The target is a DUF7723 domain-containing protein from Eubacteriales, and the sequence used here may be a single domain of it. The site lies mostly on β-strands, with nearby helices and loops contributing, and mixes hydrophobic and charged side chains. The binder is an antibody Fv. All structures and binding effects described here are predicted, and none has been measured.

Target sequence: MKLQDKKKIADEADMIINGYAFTKKEDKVFVVHLESFHHVAVIFHDNIIETNMDEIECQIVLDYYHKNKEFLEKNYAEVL

Starting design: VH: EVTLKESGPALVKPTQTLTLTCTFSGFSLSTLFMGVGWIRQPPGKALEWLANIYYNDDKYYNPSLKNRLTISKDTSKNQVVLTMTNMDPVDTATYYCARKTFDGFDVWGQGTMVTVSS VL: DIQMTQSPSSLSASVGDRVTITCLASEDISLRLAWYQQKPGKAPKLLIYAADSLQSGVPSRFSGSGSGTDYTLTISSLQPEDFATYYCQQDFLTPLTFGGGTKVEIK

Predicted starting complex, target first:
């Protein structure tokens, strides 16, 4: 992934929580780890359906998602 | 080794309901982040995505098929079933099932040809 | 719906040629682009996922590139087994959609 693509992902995120960028597009939420950019998850109906993260990281990401998902409904990007 | 195989009728009459079964081995839909999808290809034409089902029973459908599709799974049998109602000659195609992961549709069945004709 | 436009629809090439196939998405798909190879009478085979990631077991002469709406599959030195039809597919939004295909034929 090129540097300009990484900057675009961060700039276009709806919220950023502890280095994870969350971007809502229609009924999906895309999650990218901004430090590595290798760890990605797709959230659908409040659950991860596809990812290359391990189970521990998935649980961390889901915790962030569920605690903060109202900010995705309002289309605000927030850093916690 | 991961394999998938489609089974169902080769010939269906217009208006009938098609039921296709995907039987797979080498993976389970109890495994997190696993899915199975259905894709069709009319003779000499491009691929068209139909539906996905995931380990947690979440389902996606191609909206162009206007609720003609139903996808379900039986995790204990390693099976996924696609039902398509009100078949028409334009639905004549090879139907594939494939494993869906973050990497895309990474393993495909051989396909089964379904002809819709009087 | 995201439309995927492939070009060319067909091409003729010789063994050893560098082949480039283009895929244009109707809107930004954020690198969620896959390439498949299909030979006559066979199921498609995944070559490239996430725009530029090579699937395990795929020869290194295949490469993917692009971003936003513009994506490219390149075969650096065409081999006899590479004569096939190639499809791009966006994996970003529902419905998942494929390009129309590019048939690579022997010259």
């Amino acid at each position: 992934m090129k540097l300009q693509d990484k900057k675009k992902i961060a700039d276009e995120a709806d919220m950023i929580i502890n280095g994870y960028a969350f971007t809502k597009k229609e009924d999906k939420v895309f999650v990218v780890h901004l430090e590595s950019f290798h760890h990605v998850a797709v959230i659908f109906h409040d659950n991860i359906i596809e990812t290359n993260m391990d189970e521990i990281e998935c649980q961390i990401v889901l915790d962030y998602y569920h605690k903060n998902k109202e900010f995705l409904e309002k289309n605000y990007a927030e850093v916690l | 080794e991961v394999t998938l195989k489609e089974s169902g009728p080769a010939l269906v009459k217009p208006t009938q309901t098609l039921t296709l079964t995907c039987t797979f081995s080498g993976f389970s839909l109890s495994t997190l982040f696993m899915g199975v999808g259905w894709i069709r290809q009319p003779p000499g034409k491009a691929l068209e995505w139909l539906a996905n089902i995931y380990y947690n029973d979440d389902k996606y459908y191609n909206p162009s098929l206007k609720n003609r599709l139903t996808i379900s799974k039986d995790t204990s049998k390693n099976q996924v079933v696609l039902t398509m109602t009100n078949m028409d000659p334009v639905d004549t195609a090879t139907y594939y099932c494939a494993r869906k992961t973050f990497d895309g549709f990474d393993v495909w069945g051989q396909g089964t040809m379904v002809t819709v004709s009087s | 719906d995201i439309q995927m436009t492939q070009s060319p629809s067909s091409l003729s090439a010789s063994v050893g040629d560098r082949v480039t196939i283009t895929c244009l998405a109707s809107e930004d798909i954020s690198l969620r682009l896959a390439w498949y190879q299909q030979k006559p009478g066979k199921a498609p085979k995944l070559l490239i996922y996430a725009a530029d990631s090579l699937q395990s077991g795929v020869p290194s002469r295949f490469s993917g590139s692009g971003s936003g709406t513009d994506y490219t599959l390149t075969i650096s030195s065409l081999q006899p087994e590479d004569f096939a039809t190639y499809y791009c597919q966006q994996d970003f939004l529902t419905p998942l959609t494929f390009g129309g295909g590019t048939k690579v034929e022997i010259k």

Binder residues are marked HC (heavy chain) or LC (light chain) and numbered sequentially along each chain, not by an antibody scheme. Unmarked residues belong to the target. Each mutant is made from, and compared with, the template, meaning the best design so far.

## Mutant 1: HC Phe102→Ile

HC Phe102, in CDR-H3, rests against the target's Val40, Glu50 and Thr51. With isoleucine here, predicted binding is greatly enhanced. Isoleucine keeps those contacts and adds Asn52, while HC Phe33 and HC Lys100 now pack against Glu50. The smaller, branched side chain probably lets its neighbours settle closer. This mutant becomes the template.

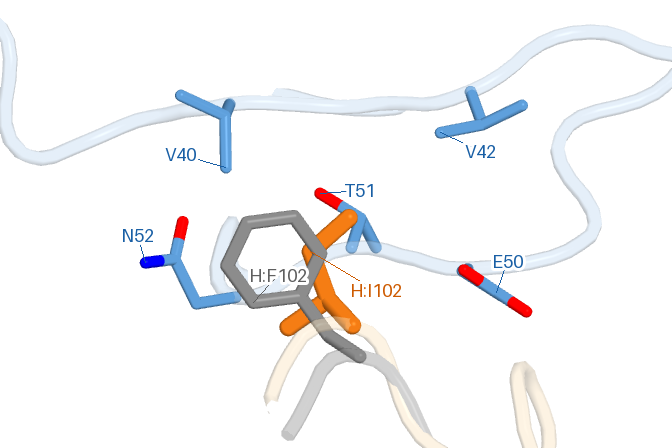
HC Phe102→Ile, with the old side chain in gray, the new one in orange, and target Val40, Glu50, Thr51 and Asn52 in blue. These views use one predicted model apiece and draw its polar contacts as dashes; only those that persist from model to model count as bonds in the text.

## Mutant 2: LC Phe92→Ile

LC Phe92, in CDR-L3, lies against Lys25 and Phe30, and its backbone hydrogen-bonds to Lys28. The predicted outcome for isoleucine, compared with the template, is a large loss. No reliable bound structure emerges. A flat ring may be needed to cover Phe30 and the hydrocarbon stem of Lys25.

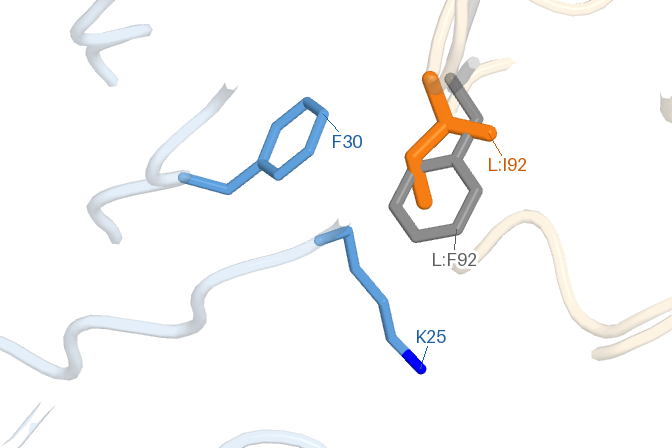
LC Phe92→Ile, overlaid on the template's pose beside Lys25 and Phe30.

## Mutant 3: HC Lys100→His

Consider histidine in place of HC Lys100, a CDR-H3 residue that packs against Glu50 and forms a salt bridge with it. Modelled affinity is sharply lowered, and the binder cannot be placed with confidence. Histidine is shorter and mostly uncharged at neutral pH, so it probably cannot sustain the salt bridge.

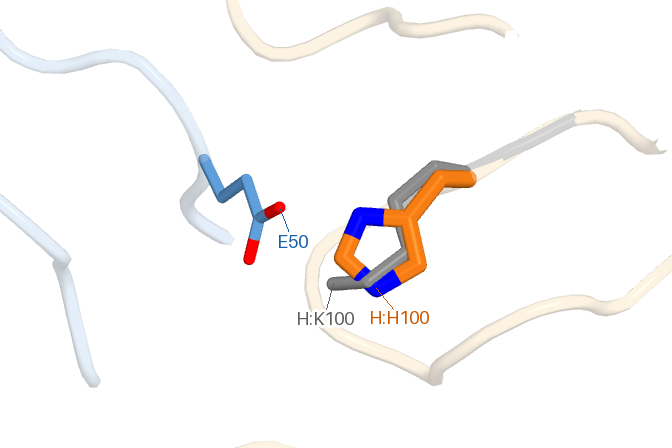
HC Lys100→His, overlaid on the template's pose beside Glu50.

## Mutant 4: HC Tyr54→Arg

HC Tyr54, in CDR-H2, contacts Ile49 and Glu50 and hydrogen-bonds to the latter. The prediction is that arginine strongly reduces binding. The complex is left uncertain. Although arginine could in principle pair with Glu50, its flexible chain seems a poor substitute for a ring that both packs and positions a hydroxyl.

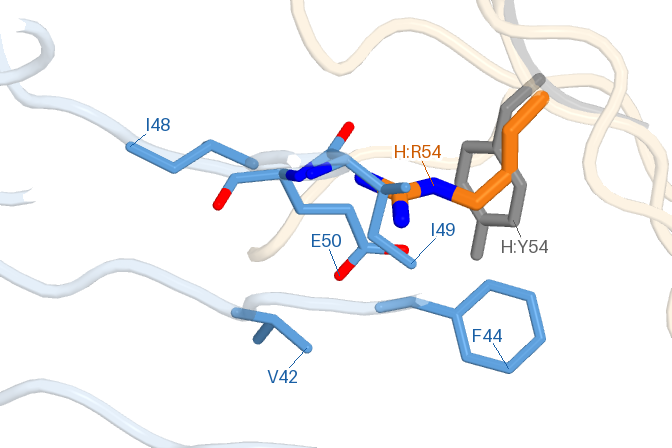
HC Tyr54→Arg, overlaid on the template's pose near Phe44, Ile49 and Glu50.

## Mutant 5: HC Tyr55→Phe

HC Tyr55, also in CDR-H2, touches Ile49 and hydrogen-bonds to the backbone of Ile48. With phenylalanine, predicted binding is diminished. The ring still meets Ile49, but the hydrogen bond goes with the hydroxyl, which likely explains the cost. The backbone bond from LC Phe92 to Lys28 also disappears.

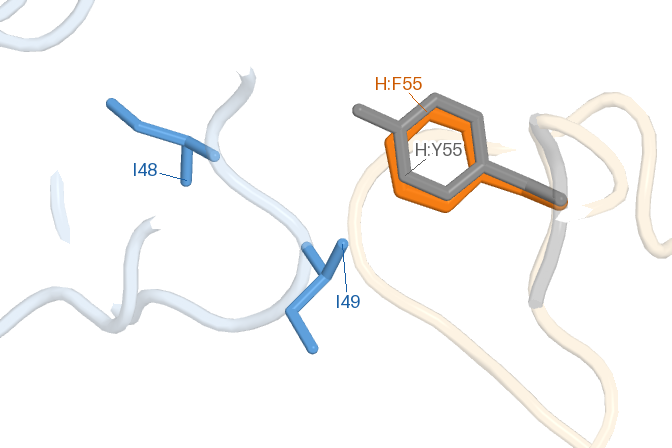
HC Tyr55→Phe beside Ile48 and Ile49.

## Mutant 6: HC Ile102→Leu

HC Ile102 sits against Val40, Glu50, Thr51 and Asn52. The computed outcome for its isomer leucine is a large loss relative to the template. There is no dependable pose to inspect. Since size and hydrophobicity hardly change, the position of the branch probably matters.

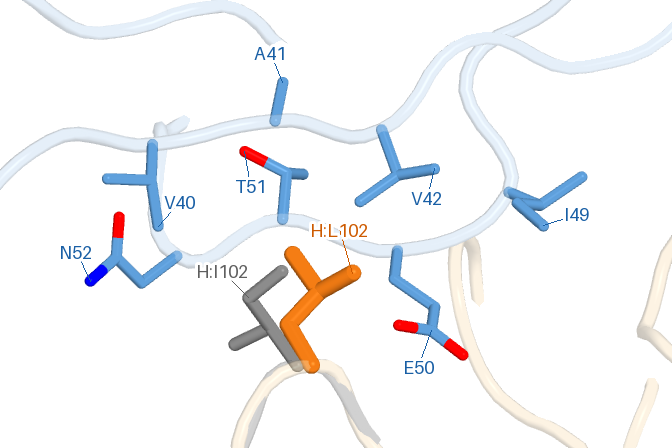
HC Ile102→Leu, overlaid on the template's pose near Val40, Glu50, Thr51 and Asn52.

## Mutant 7: HC Phe33→Gly

Consider removing the side chain of HC Phe33, in CDR-H1, which contacts Ile48, Ile49, Glu50, Thr51 and Cys58. Predicted affinity is raised. Glycine only grazes Ile49, Glu50 and Thr51, but HC Leu32 now reaches Cys58 and HC Asp58 reaches Ile49. The ring may have crowded the interface despite its many contacts. This mutant becomes the template.

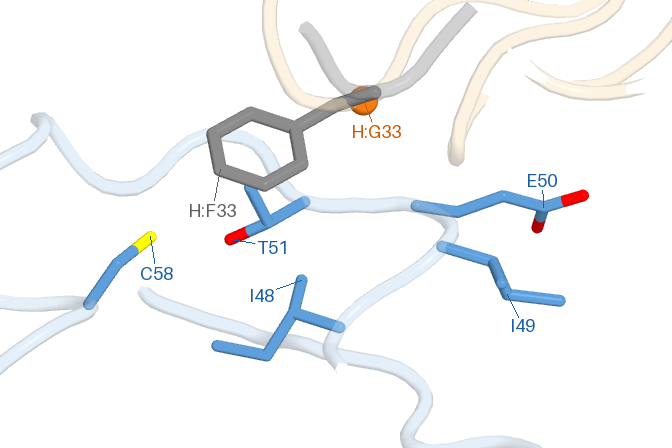
HC Phe33→Gly with Ile48, Ile49, Glu50, Thr51 and Cys58.

## Mutant 8: HC Tyr54→Leu

This edit puts leucine where HC Tyr54 lies against Ile49 and bonds to Glu50. The prediction is that it greatly reduces binding. No trustworthy arrangement results. Leucine offers hydrophobic surface but no side-chain hydrogen bond. Taken with the arginine mutant, this suggests that the position depends on tyrosine's ring, its hydroxyl or both.

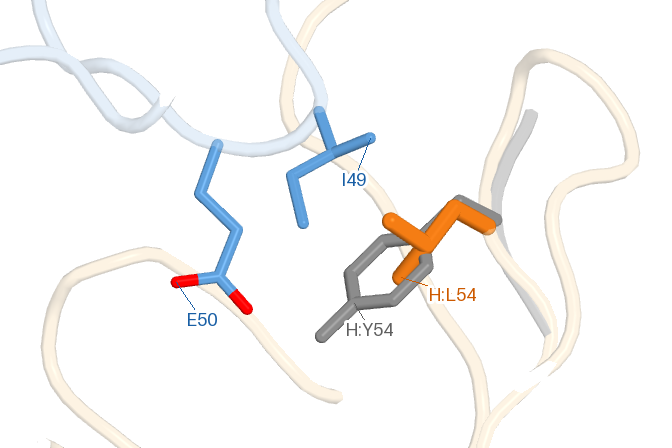
HC Tyr54→Leu, overlaid on the template's pose beside Ile49 and Glu50.

## Mutant 9: HC Gly33→Glu

HC Gly33 only brushes Ile49, Glu50 and Thr51. With glutamate, expected binding is severely diminished, and the binder's placement is unclear. The edit restores bulk and brings a negative charge near Glu50, either of which could be responsible.

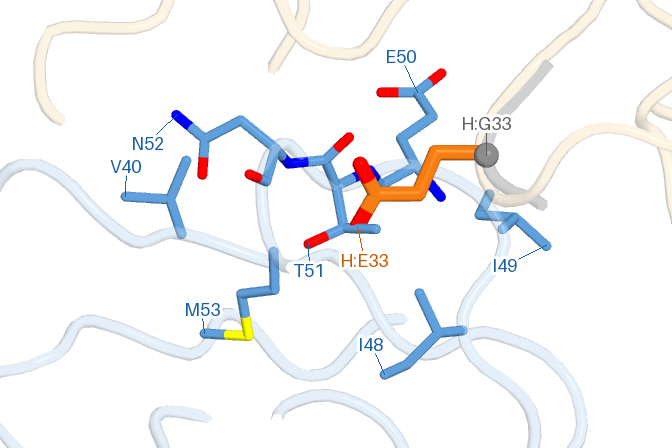
HC Gly33→Glu, overlaid on the template's pose near Ile49, Glu50 and Thr51.

## Mutant 10: HC Ile102→Phe

In the current template, HC Ile102 contacts Val40, Glu50 and Thr51. The predicted outcome of restoring phenylalanine is a large loss. The ring touches Thr51 and Asn52 but misses Val40 and Glu50, and HC Lys100 loses its packing against Glu50. Any room freed at HC position 33 apparently does not help a ring fit here.

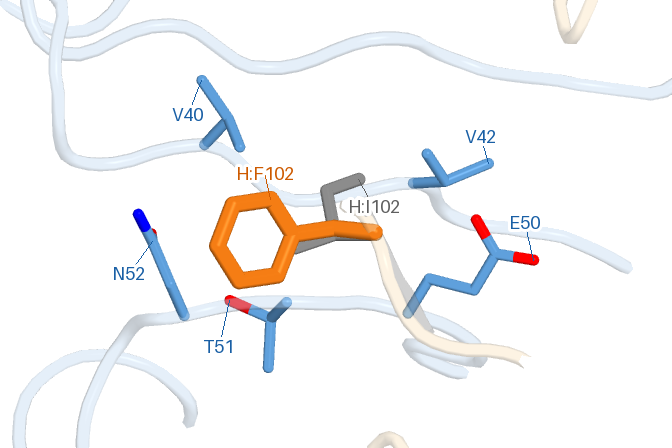
HC Ile102→Phe with Val40, Glu50, Thr51 and Asn52.

## Mutant 11: HC Ile102→Lys

Consider lysine where HC Ile102 meets Val40, Glu50 and Thr51. Relative to the template, computed affinity is greatly lowered, with no convincing bound pose. Any attraction to Glu50 seems outweighed by losing isoleucine's shape or by burying a charge beside Val40.

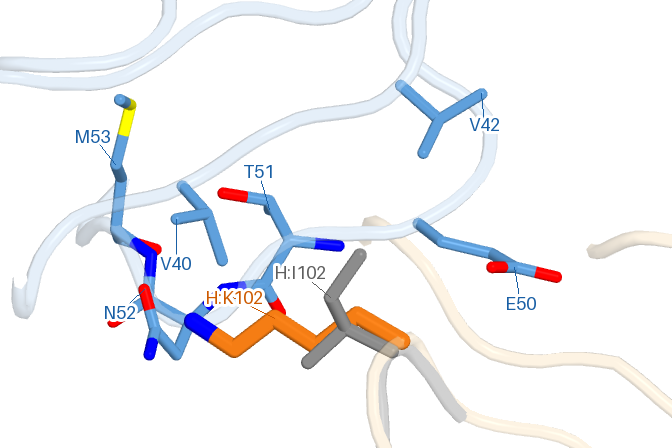
HC Ile102→Lys, overlaid on the template's pose near Val40, Glu50 and Thr51.

## Mutant 12: LC Asp28→Thr

LC Asp28, in CDR-L1, forms a salt bridge with Lys8 but also lies near the like-charged Glu12. Threonine is predicted to reduce binding. It makes no lasting contact with the target, suggesting that the salt bridge is worth more than relief from the repulsion.

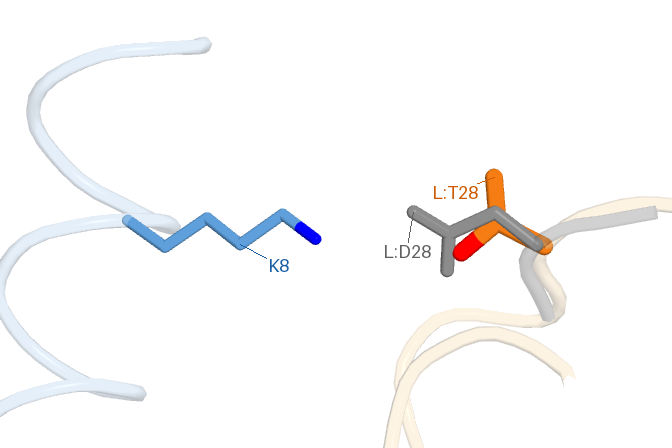
LC Asp28→Thr beside Lys8.

## Mutant 13: HC Tyr60→Phe

HC Tyr60, in CDR-H2, leans on Lys28, Phe44 and Ile49. With phenylalanine, predicted binding is enhanced. The ring keeps Phe44 and Ile49 but leaves Lys28. HC Asp58 also loses its hydrogen bond to His45, and HC Lys100 its packing against Glu50. These losses do not explain the gain, though a less polar ring may suit the hydrophobic patch. This mutant becomes the template.

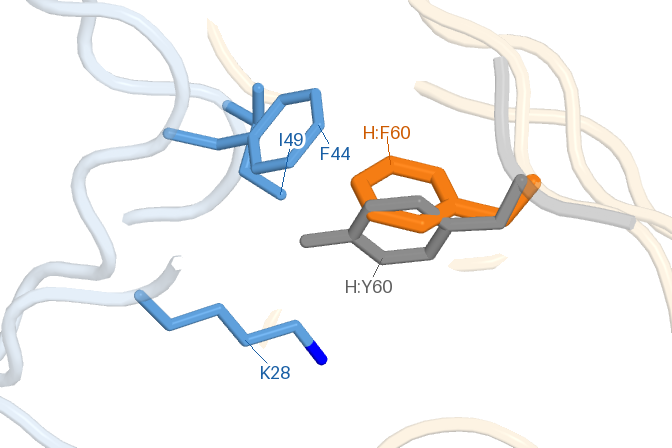
HC Tyr60→Phe with Lys28, Phe44 and Ile49.

## Mutant 14: LC Thr94→Gln

LC Thr94, in CDR-L3, makes only glancing contact with Glu26 and Lys28. The predicted outcome for glutamine is a wash. It gains a hydrogen bond to Lys28, perhaps offset by the cost of shedding water and ordering a flexible side chain. The template keeps threonine.

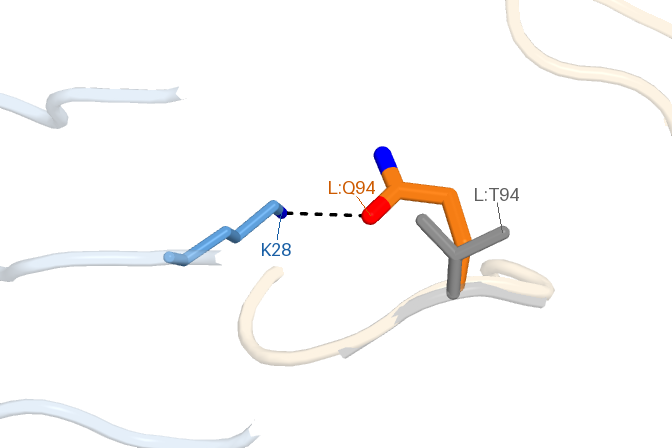
LC Thr94→Gln beside Lys28.

## Mutant 15: HC Asp58→Ile

Consider isoleucine for HC Asp58, a CDR-H2 residue resting on Phe44 and Ile49. Modelled affinity is neither clearly raised nor lowered. Isoleucine touches the same pair, and HC Asn56 gains a hydrogen bond to the Ile48 backbone without evident benefit. The position seems tolerant, and the template keeps aspartate.

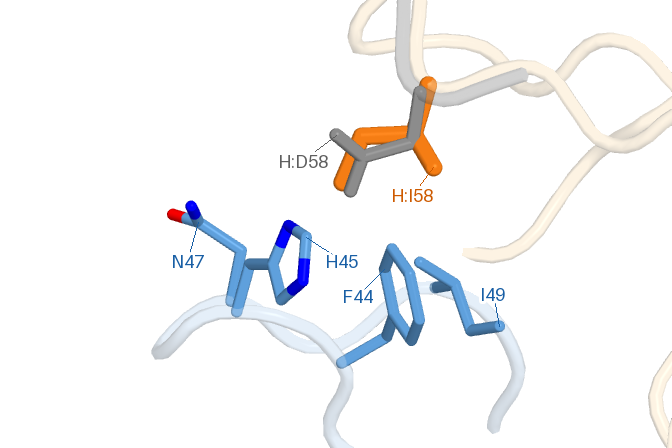
HC Asp58→Ile with Phe44, His45, Asn47 and Ile49.

## The resulting design

The best design overall is mutant 13, which carries HC Phe33→Gly, HC Tyr60→Phe and HC Phe102→Ile. It is predicted to bind far better than the start, and its interface is modelled with confidence.

Final design: VH: EVTLKESGPALVKPTQTLTLTCTFSGFSLSTLGMGVGWIRQPPGKALEWLANIYYNDDKFYNPSLKNRLTISKDTSKNQVVLTMTNMDPVDTATYYCARKTIDGFDVWGQGTMVTVSS VL: DIQMTQSPSSLSASVGDRVTITCLASEDISLRLAWYQQKPGKAPKLLIYAADSLQSGVPSRFSGSGSGTDYTLTISSLQPEDFATYYCQQDFLTPLTFGGGTKVEIK

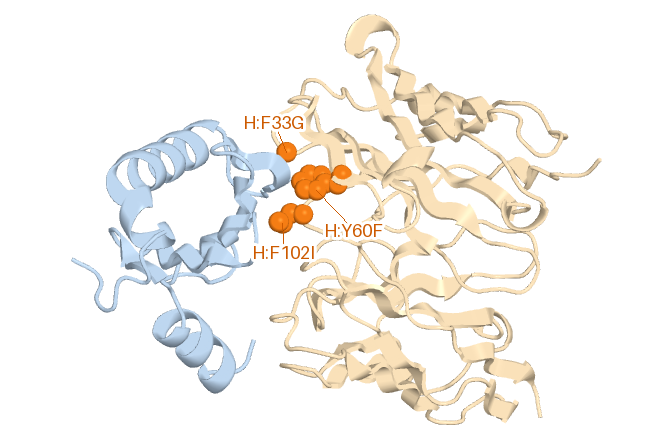
The whole final complex, with the target in pale blue, the binder in pale orange and the side chains that differ from the start as orange spheres.

## What this target wants

The predictions favor a binder built around the strand carrying Ile48, Ile49, Glu50 and Thr51. Glu50 is best met by a salt bridge from HC Lys100 and a hydrogen bond from HC Tyr54, and the Ile48 backbone by the hydroxyl of HC Tyr55. Nearby, they favor β-branched isoleucine at HC 102 over leucine, phenylalanine or lysine, and glycine at HC 33 over phenylalanine or glutamate.

Farther out, they favor phenylalanine at HC 60 against Phe44 and Ile49, phenylalanine at LC 92 against Lys25 and Phe30, and aspartate at LC 28 facing Lys8. HC 58 and LC 94 each tolerate the one alternative tried.

They argue against adding bulk at HC 33, removing the polar partners of Glu50 and Ile48, or trading a well-fitted side chain for a positive charge simply because Glu50 is close. In these models, fit appears to matter more than additional contacts.